# Side-chain requirements of a minibinder for the molybdopterin synthase sulfur carrier subunit

The starting design is an 87-residue helical minibinder that lays its fifth helix across strands and adjoining loops of its target, the molybdopterin synthase sulfur carrier subunit from Acidobacteriota. All structures and binding effects described here are computed, and none is an experimental result.

Target sequence: MITFQIAGYLTEFTGGRAEIKLDGSAATVAGALNQLWSKHVGLRDRVLTEQGNVRPHVNLFLNNQIVRRDRVLQTEIAGDAEICIMPAVSGGWLDH

Starting design: MNKELLKVFKEAAKQAPKGFSAEQAAEIMRRVAKLIKNLSKKERKELASVLGVPENAVEEVAAYGMNSPEALAYLQFIIWKAVKLLQ

Here is the predicted structure of the unmutated complex.
């Protein structure tokens, strides 16, 4: 089970959904995110650069731990995952 | 939980449906960061447990406040968890 928590303006790219649960599993954060993009195509470009790094204005958390911006592919998942995708401090993340 | 922290989190939870200006968000973050810095080690562990966040997230905020990108990210995360818990 992979649970995504989508915060702030980013829900505009998930049809307004703040919580998305997928039945699959993934070995890495990148693998989990690929499953998310397959359902919500426009979201990828808002979260990742073309190089697959987390954009400066977004923070990712895996099981409540920050994911380093350049470690998306290397960050391993053991078991069930909760991934939080938040706009960074520049004002958008508390708009709900 | 520390009384002053709970008060700030309740204020944030009440305001969240209305939205925050950049100034309001910054003030909330500053107040929370200051309060966390002044907590004892035991109080920090209790805060982490109540919010369901890692102890290292609370400790990072206590150590750096808003003065590092990682601490700032955890500060945002802590507030977000607290607000969701109170809604």

On helix 5, Tyr74 rests against target Phe61 and hydrogen-bonds to target Gln65 and the Ile66 backbone. Binder Phe77 and Trp80 cover neighbouring strand residues, while binder Phe20, Met29, Gln76 and Ile79 meet the target's C-terminal loop around Trp93. Each variant is made from, and compared with, the best design so far, called the working design.

## 1. Pro17Arg

Pro17Arg, in helix 1, leaves the ranking essentially unchanged and is not kept. Proline only grazes target His96, and arginine finds no lasting partner.

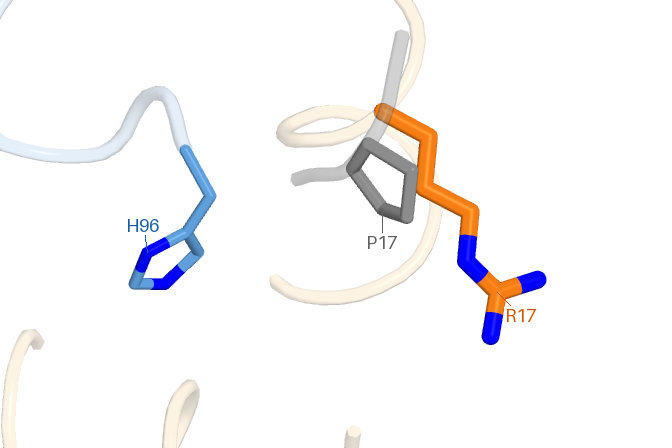
Pro17Arg near target His96, with the old side chain in gray, the new one in orange and the target in blue. Throughout, dashed lines are the polar contacts of just the one model drawn; the text goes by what most predictions agree on, which may be fewer bonds.

## 2. Phe77Leu

Phe77Leu increases predicted affinity and enters the working design. Leucine retains the helix 5 contacts with target Phe61 and Asn64 but gives up Cys84. Binder Ala73 now reaches target Phe61, and binder Lys81 gains a hydrogen bond to target Asn64 and a salt bridge to Glu82. The smaller hydrophobic side chain may let the helix settle more favorably.

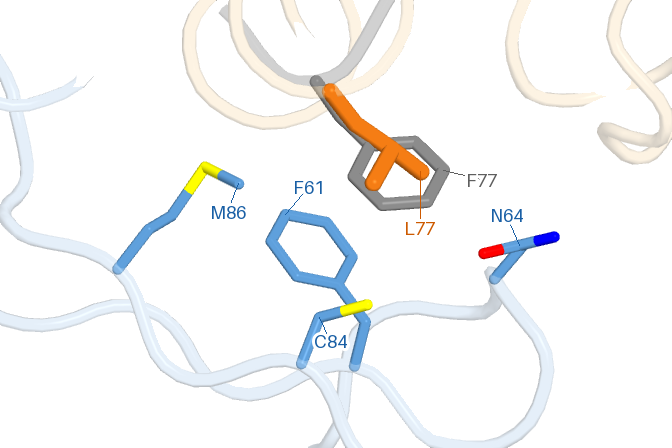
Phe77Leu with target Phe61, Asn64, Cys84 and Met86.

## 3. Tyr74Val

The Tyr74Val variant ranks far lower. Valine scarcely reaches target Phe61 and loses tyrosine's packing and hydrogen bonds at Gln65 and Ile66. The bond from binder Asn56 to target Gln65 also disappears, suggesting that tyrosine supports a wider polar network.

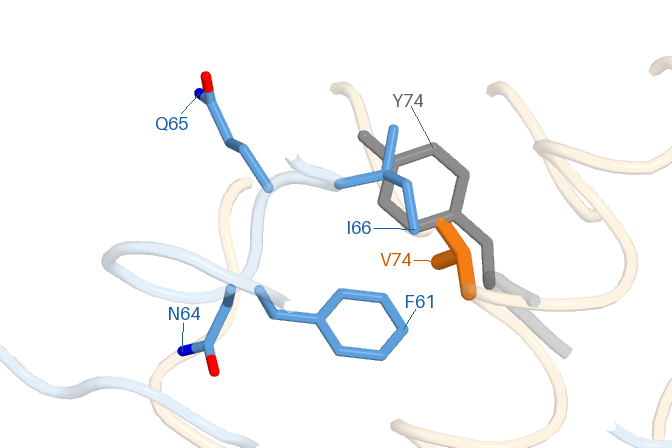
Tyr74Val with target Phe61, Asn64, Gln65 and Ile66.

## 4. Leu77Gly

Leu77Gly gives a much poorer predicted binder. Packing against target Phe61 and Asn64 largely vanishes, as does the hydrogen bond from binder Lys81 to target Asn64. Shrinking this position apparently has a limit: glycine probably leaves a gap and may destabilize the helix.

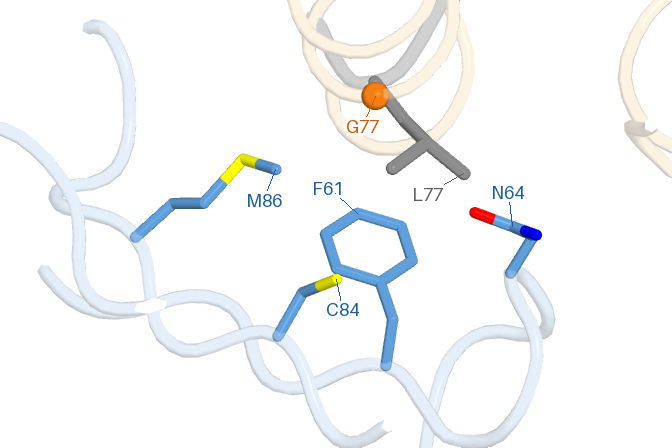
Leu77Gly beside target Phe61, Asn64, Cys84 and Met86.

## 5. Ala25Gly

Ala25Gly, in helix 2, makes no appreciable difference to predicted affinity and is set aside. Alanine only brushes target Gly91 and Trp93, so its methyl group seems to contribute little.

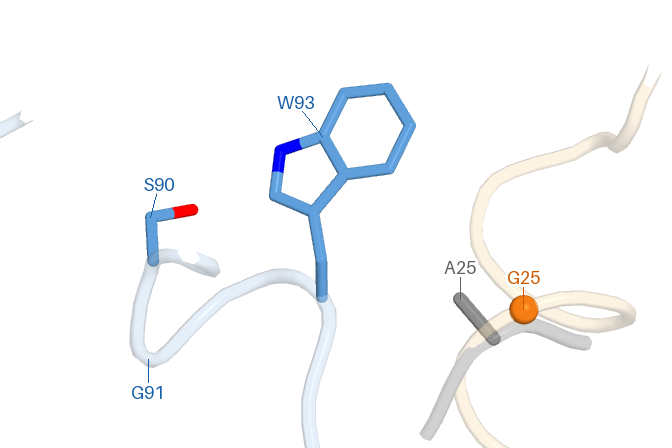
Ala25Gly near target Ser90, Gly91 and Trp93.

## 6. Trp80Val

With Trp80Val, predicted affinity decreases. Valine still meets target Met86 and Trp93 but no longer extends to Gln5 and Cys84. A short, branched side chain probably covers too little of the strand surface.

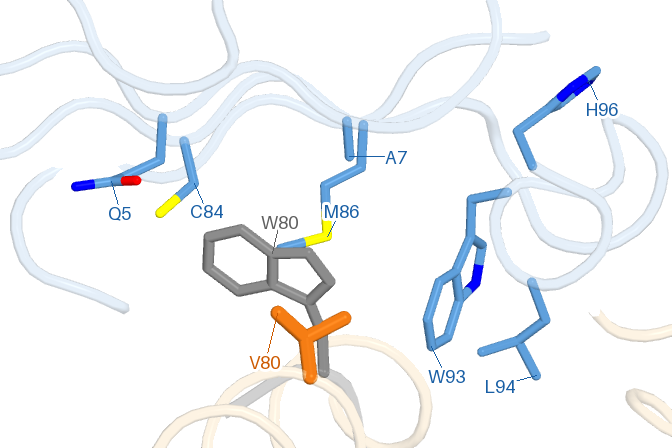
Trp80Val with target Gln5, Cys84, Met86 and Trp93.

## 7. Trp80Tyr

Trp80Tyr ranks level with the working design, which retains tryptophan. Like valine, tyrosine keeps target Met86 and Trp93 and loses Gln5 and Cys84, but it also reaches Ala7. An aromatic ring may therefore matter more than tryptophan itself.

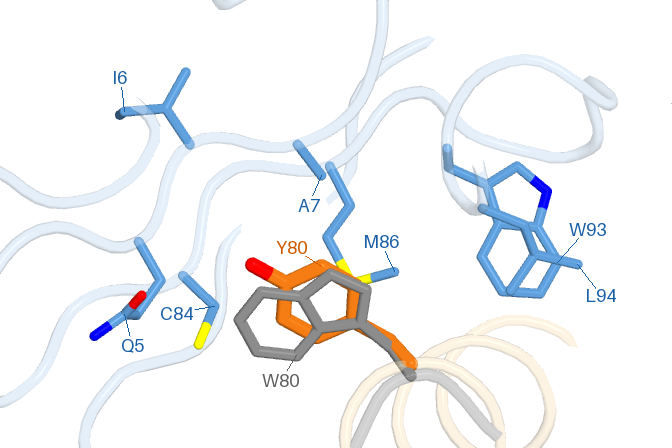
Trp80Tyr with target Gln5, Ala7, Met86 and Trp93.

## 8. Tyr74Leu/Gln76Glu/Leu77Tyr

Together, Tyr74Leu/Gln76Glu/Leu77Tyr sharply decrease predicted affinity. Leu74 touches target Ile66 without tyrosine's hydrogen bonds, and Glu76 loses glutamine's bonds to the target backbone at Pro87 and Val89. Tyr77 adds a hydrogen bond to target Asn64 and contact with Cys84, evidently too little to compensate. The individual effects cannot be separated here.

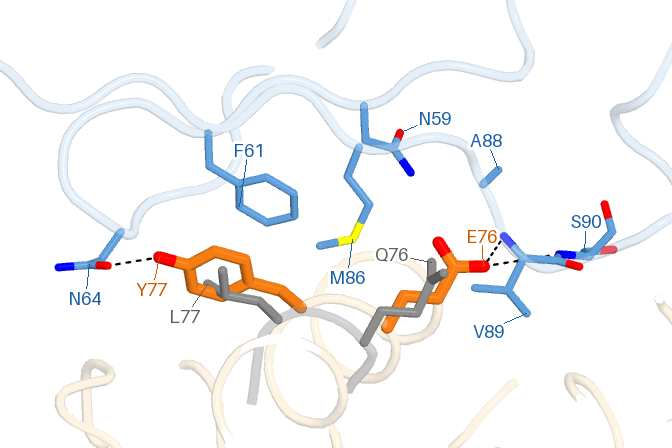
Gln76Glu and Leu77Tyr with target Phe61, Asn64, Ala88 and Val89.

## 9. Glu70Asp/Tyr74Trp/Lys81Gly

Glu70Asp/Tyr74Trp/Lys81Gly ranks far below the working design. These helix 5 substitutions shorten a side chain beside target Ile66, enlarge the ring beside target Gln65 and remove the salt-bridge partner of target Glu82. The variant cannot be placed reliably on the target, so its contacts are unknown.

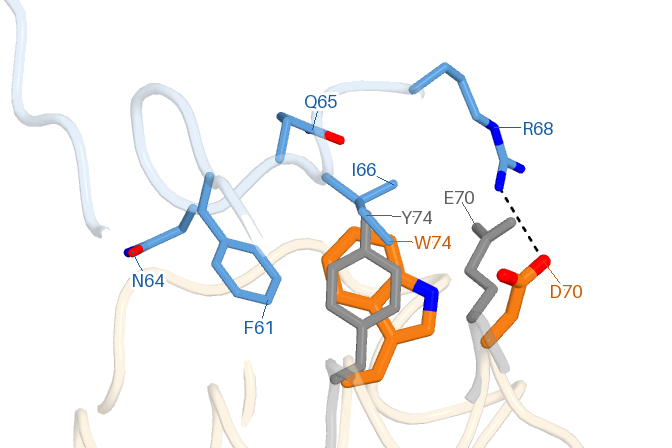
Tyr74Trp and Glu70Asp with target Phe61, Gln65, Ile66 and Arg68.

## 10. Leu72Ile/Leu77Gly/Trp80Met

Leu72Ile/Leu77Gly/Trp80Met is a far poorer predicted binder, with no dependable binding geometry. The original residues contact target Val89, Phe61 and Met86, respectively. Leu77Gly is damaging alone and could suffice to explain the result.

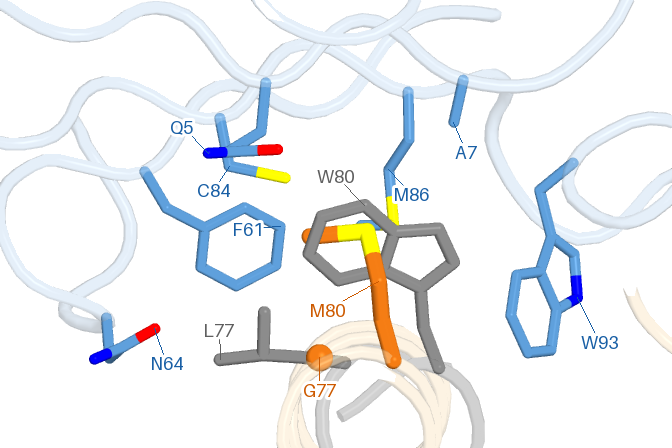
Trp80Met and Leu77Gly with target Phe61, Asn64, Met86 and Trp93.

## 11. Ser21Leu/Tyr74Ile/Leu77Asp

Predicted affinity falls steeply with Ser21Leu/Tyr74Ile/Leu77Asp, and the binder's placement becomes uncertain. Its loop residue Ser21 has only marginal contact with target Gly91. Likelier causes are the loss of tyrosine's hydrogen bonds and a new charge where leucine meets hydrophobic target Phe61.

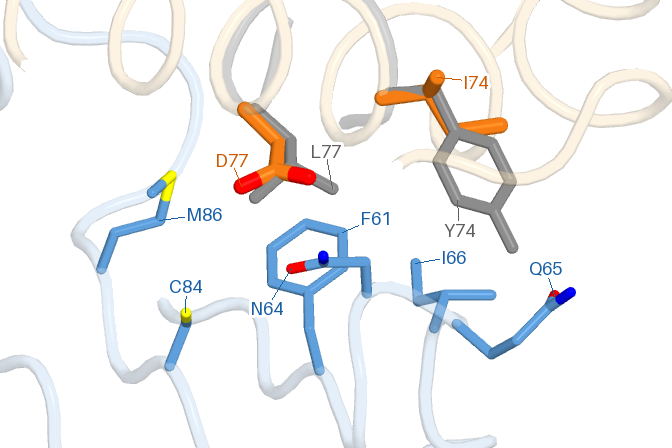
Tyr74Ile and Leu77Asp, overlaid on the working design's pose, with target Phe61, Asn64, Gln65 and Ile66.

## 12. Tyr74Leu

On its own, Tyr74Leu ranks much lower. Leucine merely skims target Asn64, abandoning Phe61, Gln65 and Ile66, while binder Pro54 and Asn56 both lose target Gln65. As with valine, hydrophobicity alone seems unable to replace a ring bearing a hydroxyl group.

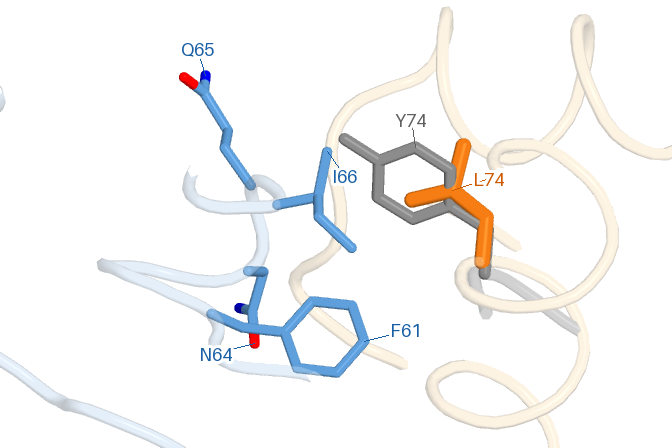
Tyr74Leu beside target Phe61, Asn64, Gln65 and Ile66.

## 13. Gln76Met

Gln76Met yields a better predicted binder and is carried forward. Methionine keeps contact with target Ala88 and Trp93. Glutamine's hydrogen bonds to the target backbone at Pro87 and Val89 give way to one between the binder backbone and target Trp93, and binder Trp80 gains target Leu94. A flexible, nonpolar side chain may suit this largely hydrophobic stretch, being less costly to remove from water.

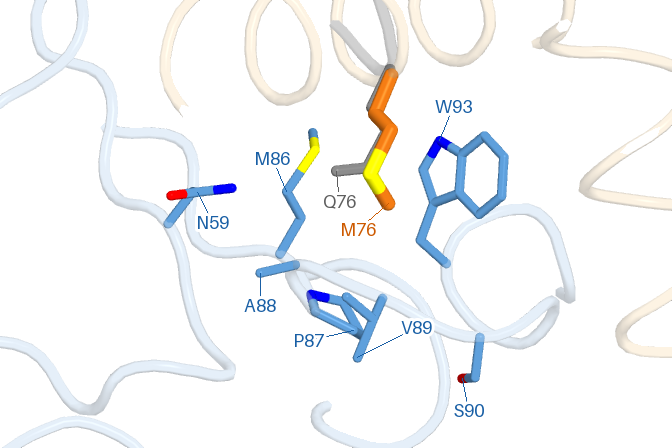
Gln76Met with target Pro87, Ala88, Val89 and Trp93.

## 14. Phe20Tyr/Leu77Glu/Trp80Phe

Phe20Tyr/Leu77Glu/Trp80Phe greatly decreases predicted affinity and leaves the complex poorly defined. The aromatic exchanges, both near target Leu94, are fairly conservative. A carboxylate facing target Phe61 is the more plausible cause, although no variant isolates it.

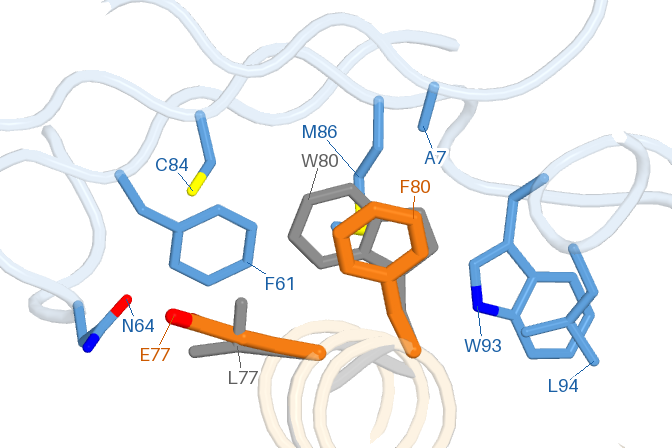
Trp80Phe and Leu77Glu, overlaid on the working design's pose, with target Phe61, Asn64, Met86 and Trp93.

## 15. Ile79Met

Ile79Met ranks about the same and is not adopted. Either side chain lies against target Trp93 and Leu94, so the two appear interchangeable despite some shifts in contacts elsewhere.

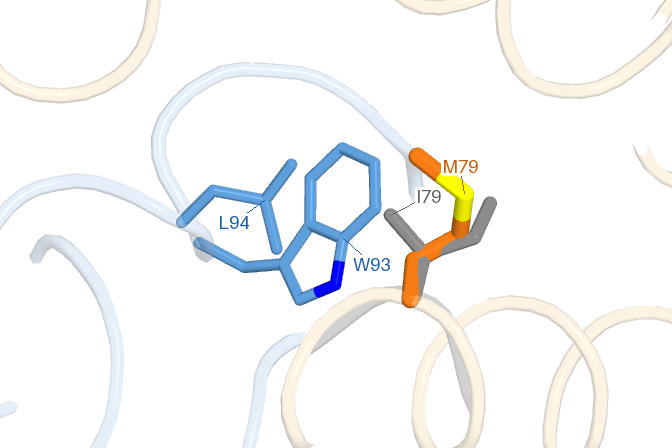
Ile79Met with target Trp93 and Leu94.

## 16. Leu72Thr

Predicted affinity holds steady with Leu72Thr, and leucine stays. In the working design, Leu72 has only a glancing contact with target Ala88, and threonine loses this at little apparent cost.

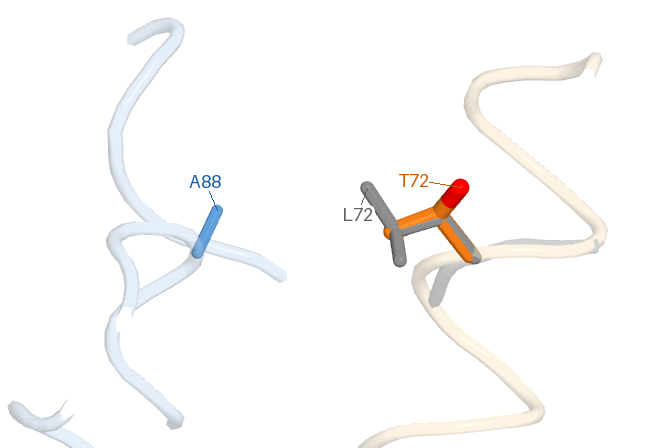
Leu72Thr near target Ala88.

## 17. Glu70Ile

Glu70Ile is a comparable predicted binder and is not retained. Contact with target Ile66 loosens, while binder Ala25 and Met29 pick up target Ser90. Offering that isoleucine a hydrophobic neighbour brings no evident benefit.

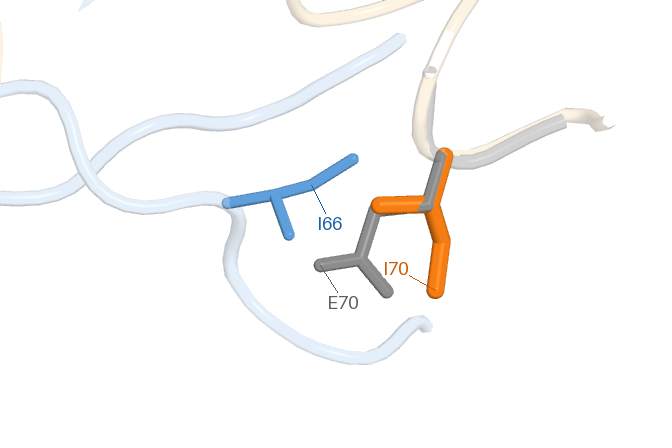
Glu70Ile near target Ile66.

## 18. Phe20Ile/Met29Glu/Trp80Tyr

Phe20Ile/Met29Glu/Trp80Tyr ranks higher and becomes the working design. Where Met29 simply leans on target Trp93 from helix 2, Glu29 hydrogen-bonds to target Ser90, Trp93 and the Gly91 backbone. In the binder loop, Ile20 keeps target Leu94 and trades Gly91 and Asp95 for Trp93, which binder Ala12 and Ile28 now also touch. Tyr80 adds a hydrogen bond to target Gln5, while binder Met76 loses its contact with target Ala88 and its bond to Trp93.

Since Trp80Tyr alone is neutral in an earlier background, the gain may come from enclosing target Trp93 and satisfying nearby hydrogen-bond donors, but it can be credited only to the combination.

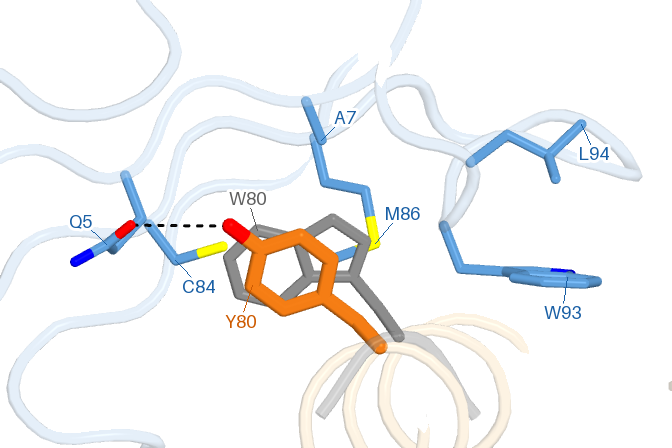
Trp80Tyr with target Gln5, Ala7, Cys84, Met86 and Trp93.

## 19. Ala22Asn

Ala22Asn, in helix 2, leaves the ranking much as it is and is not kept. Both residues only graze target Ser90, and the amide gains no hydrogen bond to the target.

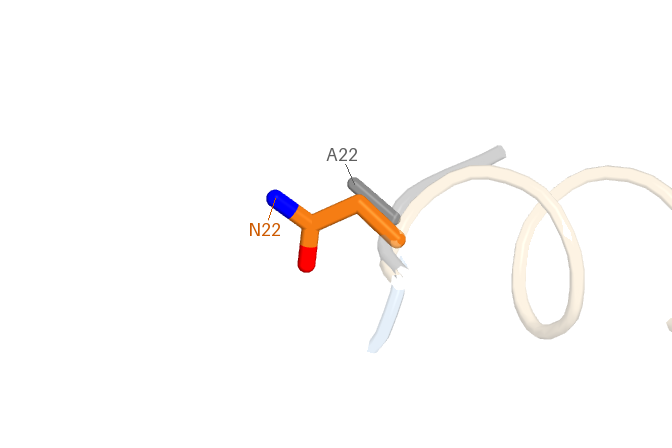
Ala22Asn, with no target residue close enough to be drawn.

## The final design and what the target favors

The best design is variant 18, which carries Phe20Ile/Met29Glu/Gln76Met/Phe77Leu/Trp80Tyr. It ranks far higher than the starting design, and its interface is predicted with confidence.

Final design: MNKELLKVFKEAAKQAPKGISAEQAAEIERRVAKLIKNLSKKERKELASVLGVPENAVEEVAAYGMNSPEALAYLMLIIYKAVKLLQ

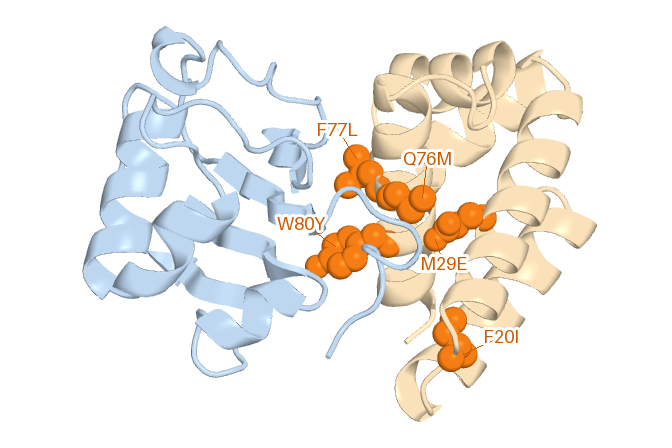
The final complex, with the target in pale blue, the binder in pale orange and side chains that differ from the start as orange spheres.

The predictions favor an interface carried by binder positions 74, 77 and 80. Position 74 calls for tyrosine, which covers target Phe61 and hydrogen-bonds to Gln65 and the Ile66 backbone. Position 77 suits a medium-sized hydrophobic residue, with leucine preferred to phenylalanine, and position 80 suits tryptophan or tyrosine over target Met86. Binder Lys81 borders this core with polar links to target Asn64 and Glu82.

Around target Trp93, the predictions favor hydrophobic side chains at binder positions 20 and 79 with a hydrogen-bond acceptor at 29, although Ile20 and Glu29 are supported only jointly with Tyr80. Methionine at 76 helps when introduced, yet holds no firm target contact in the final model.

Binder positions 17, 22, 25, 70 and 72 tolerate the single substitutions tried, without gain. The changes to avoid are aliphatic residues at 74, valine at 80 and glycine at 77, and probably also a negative charge at 77, which is tested only in combinations.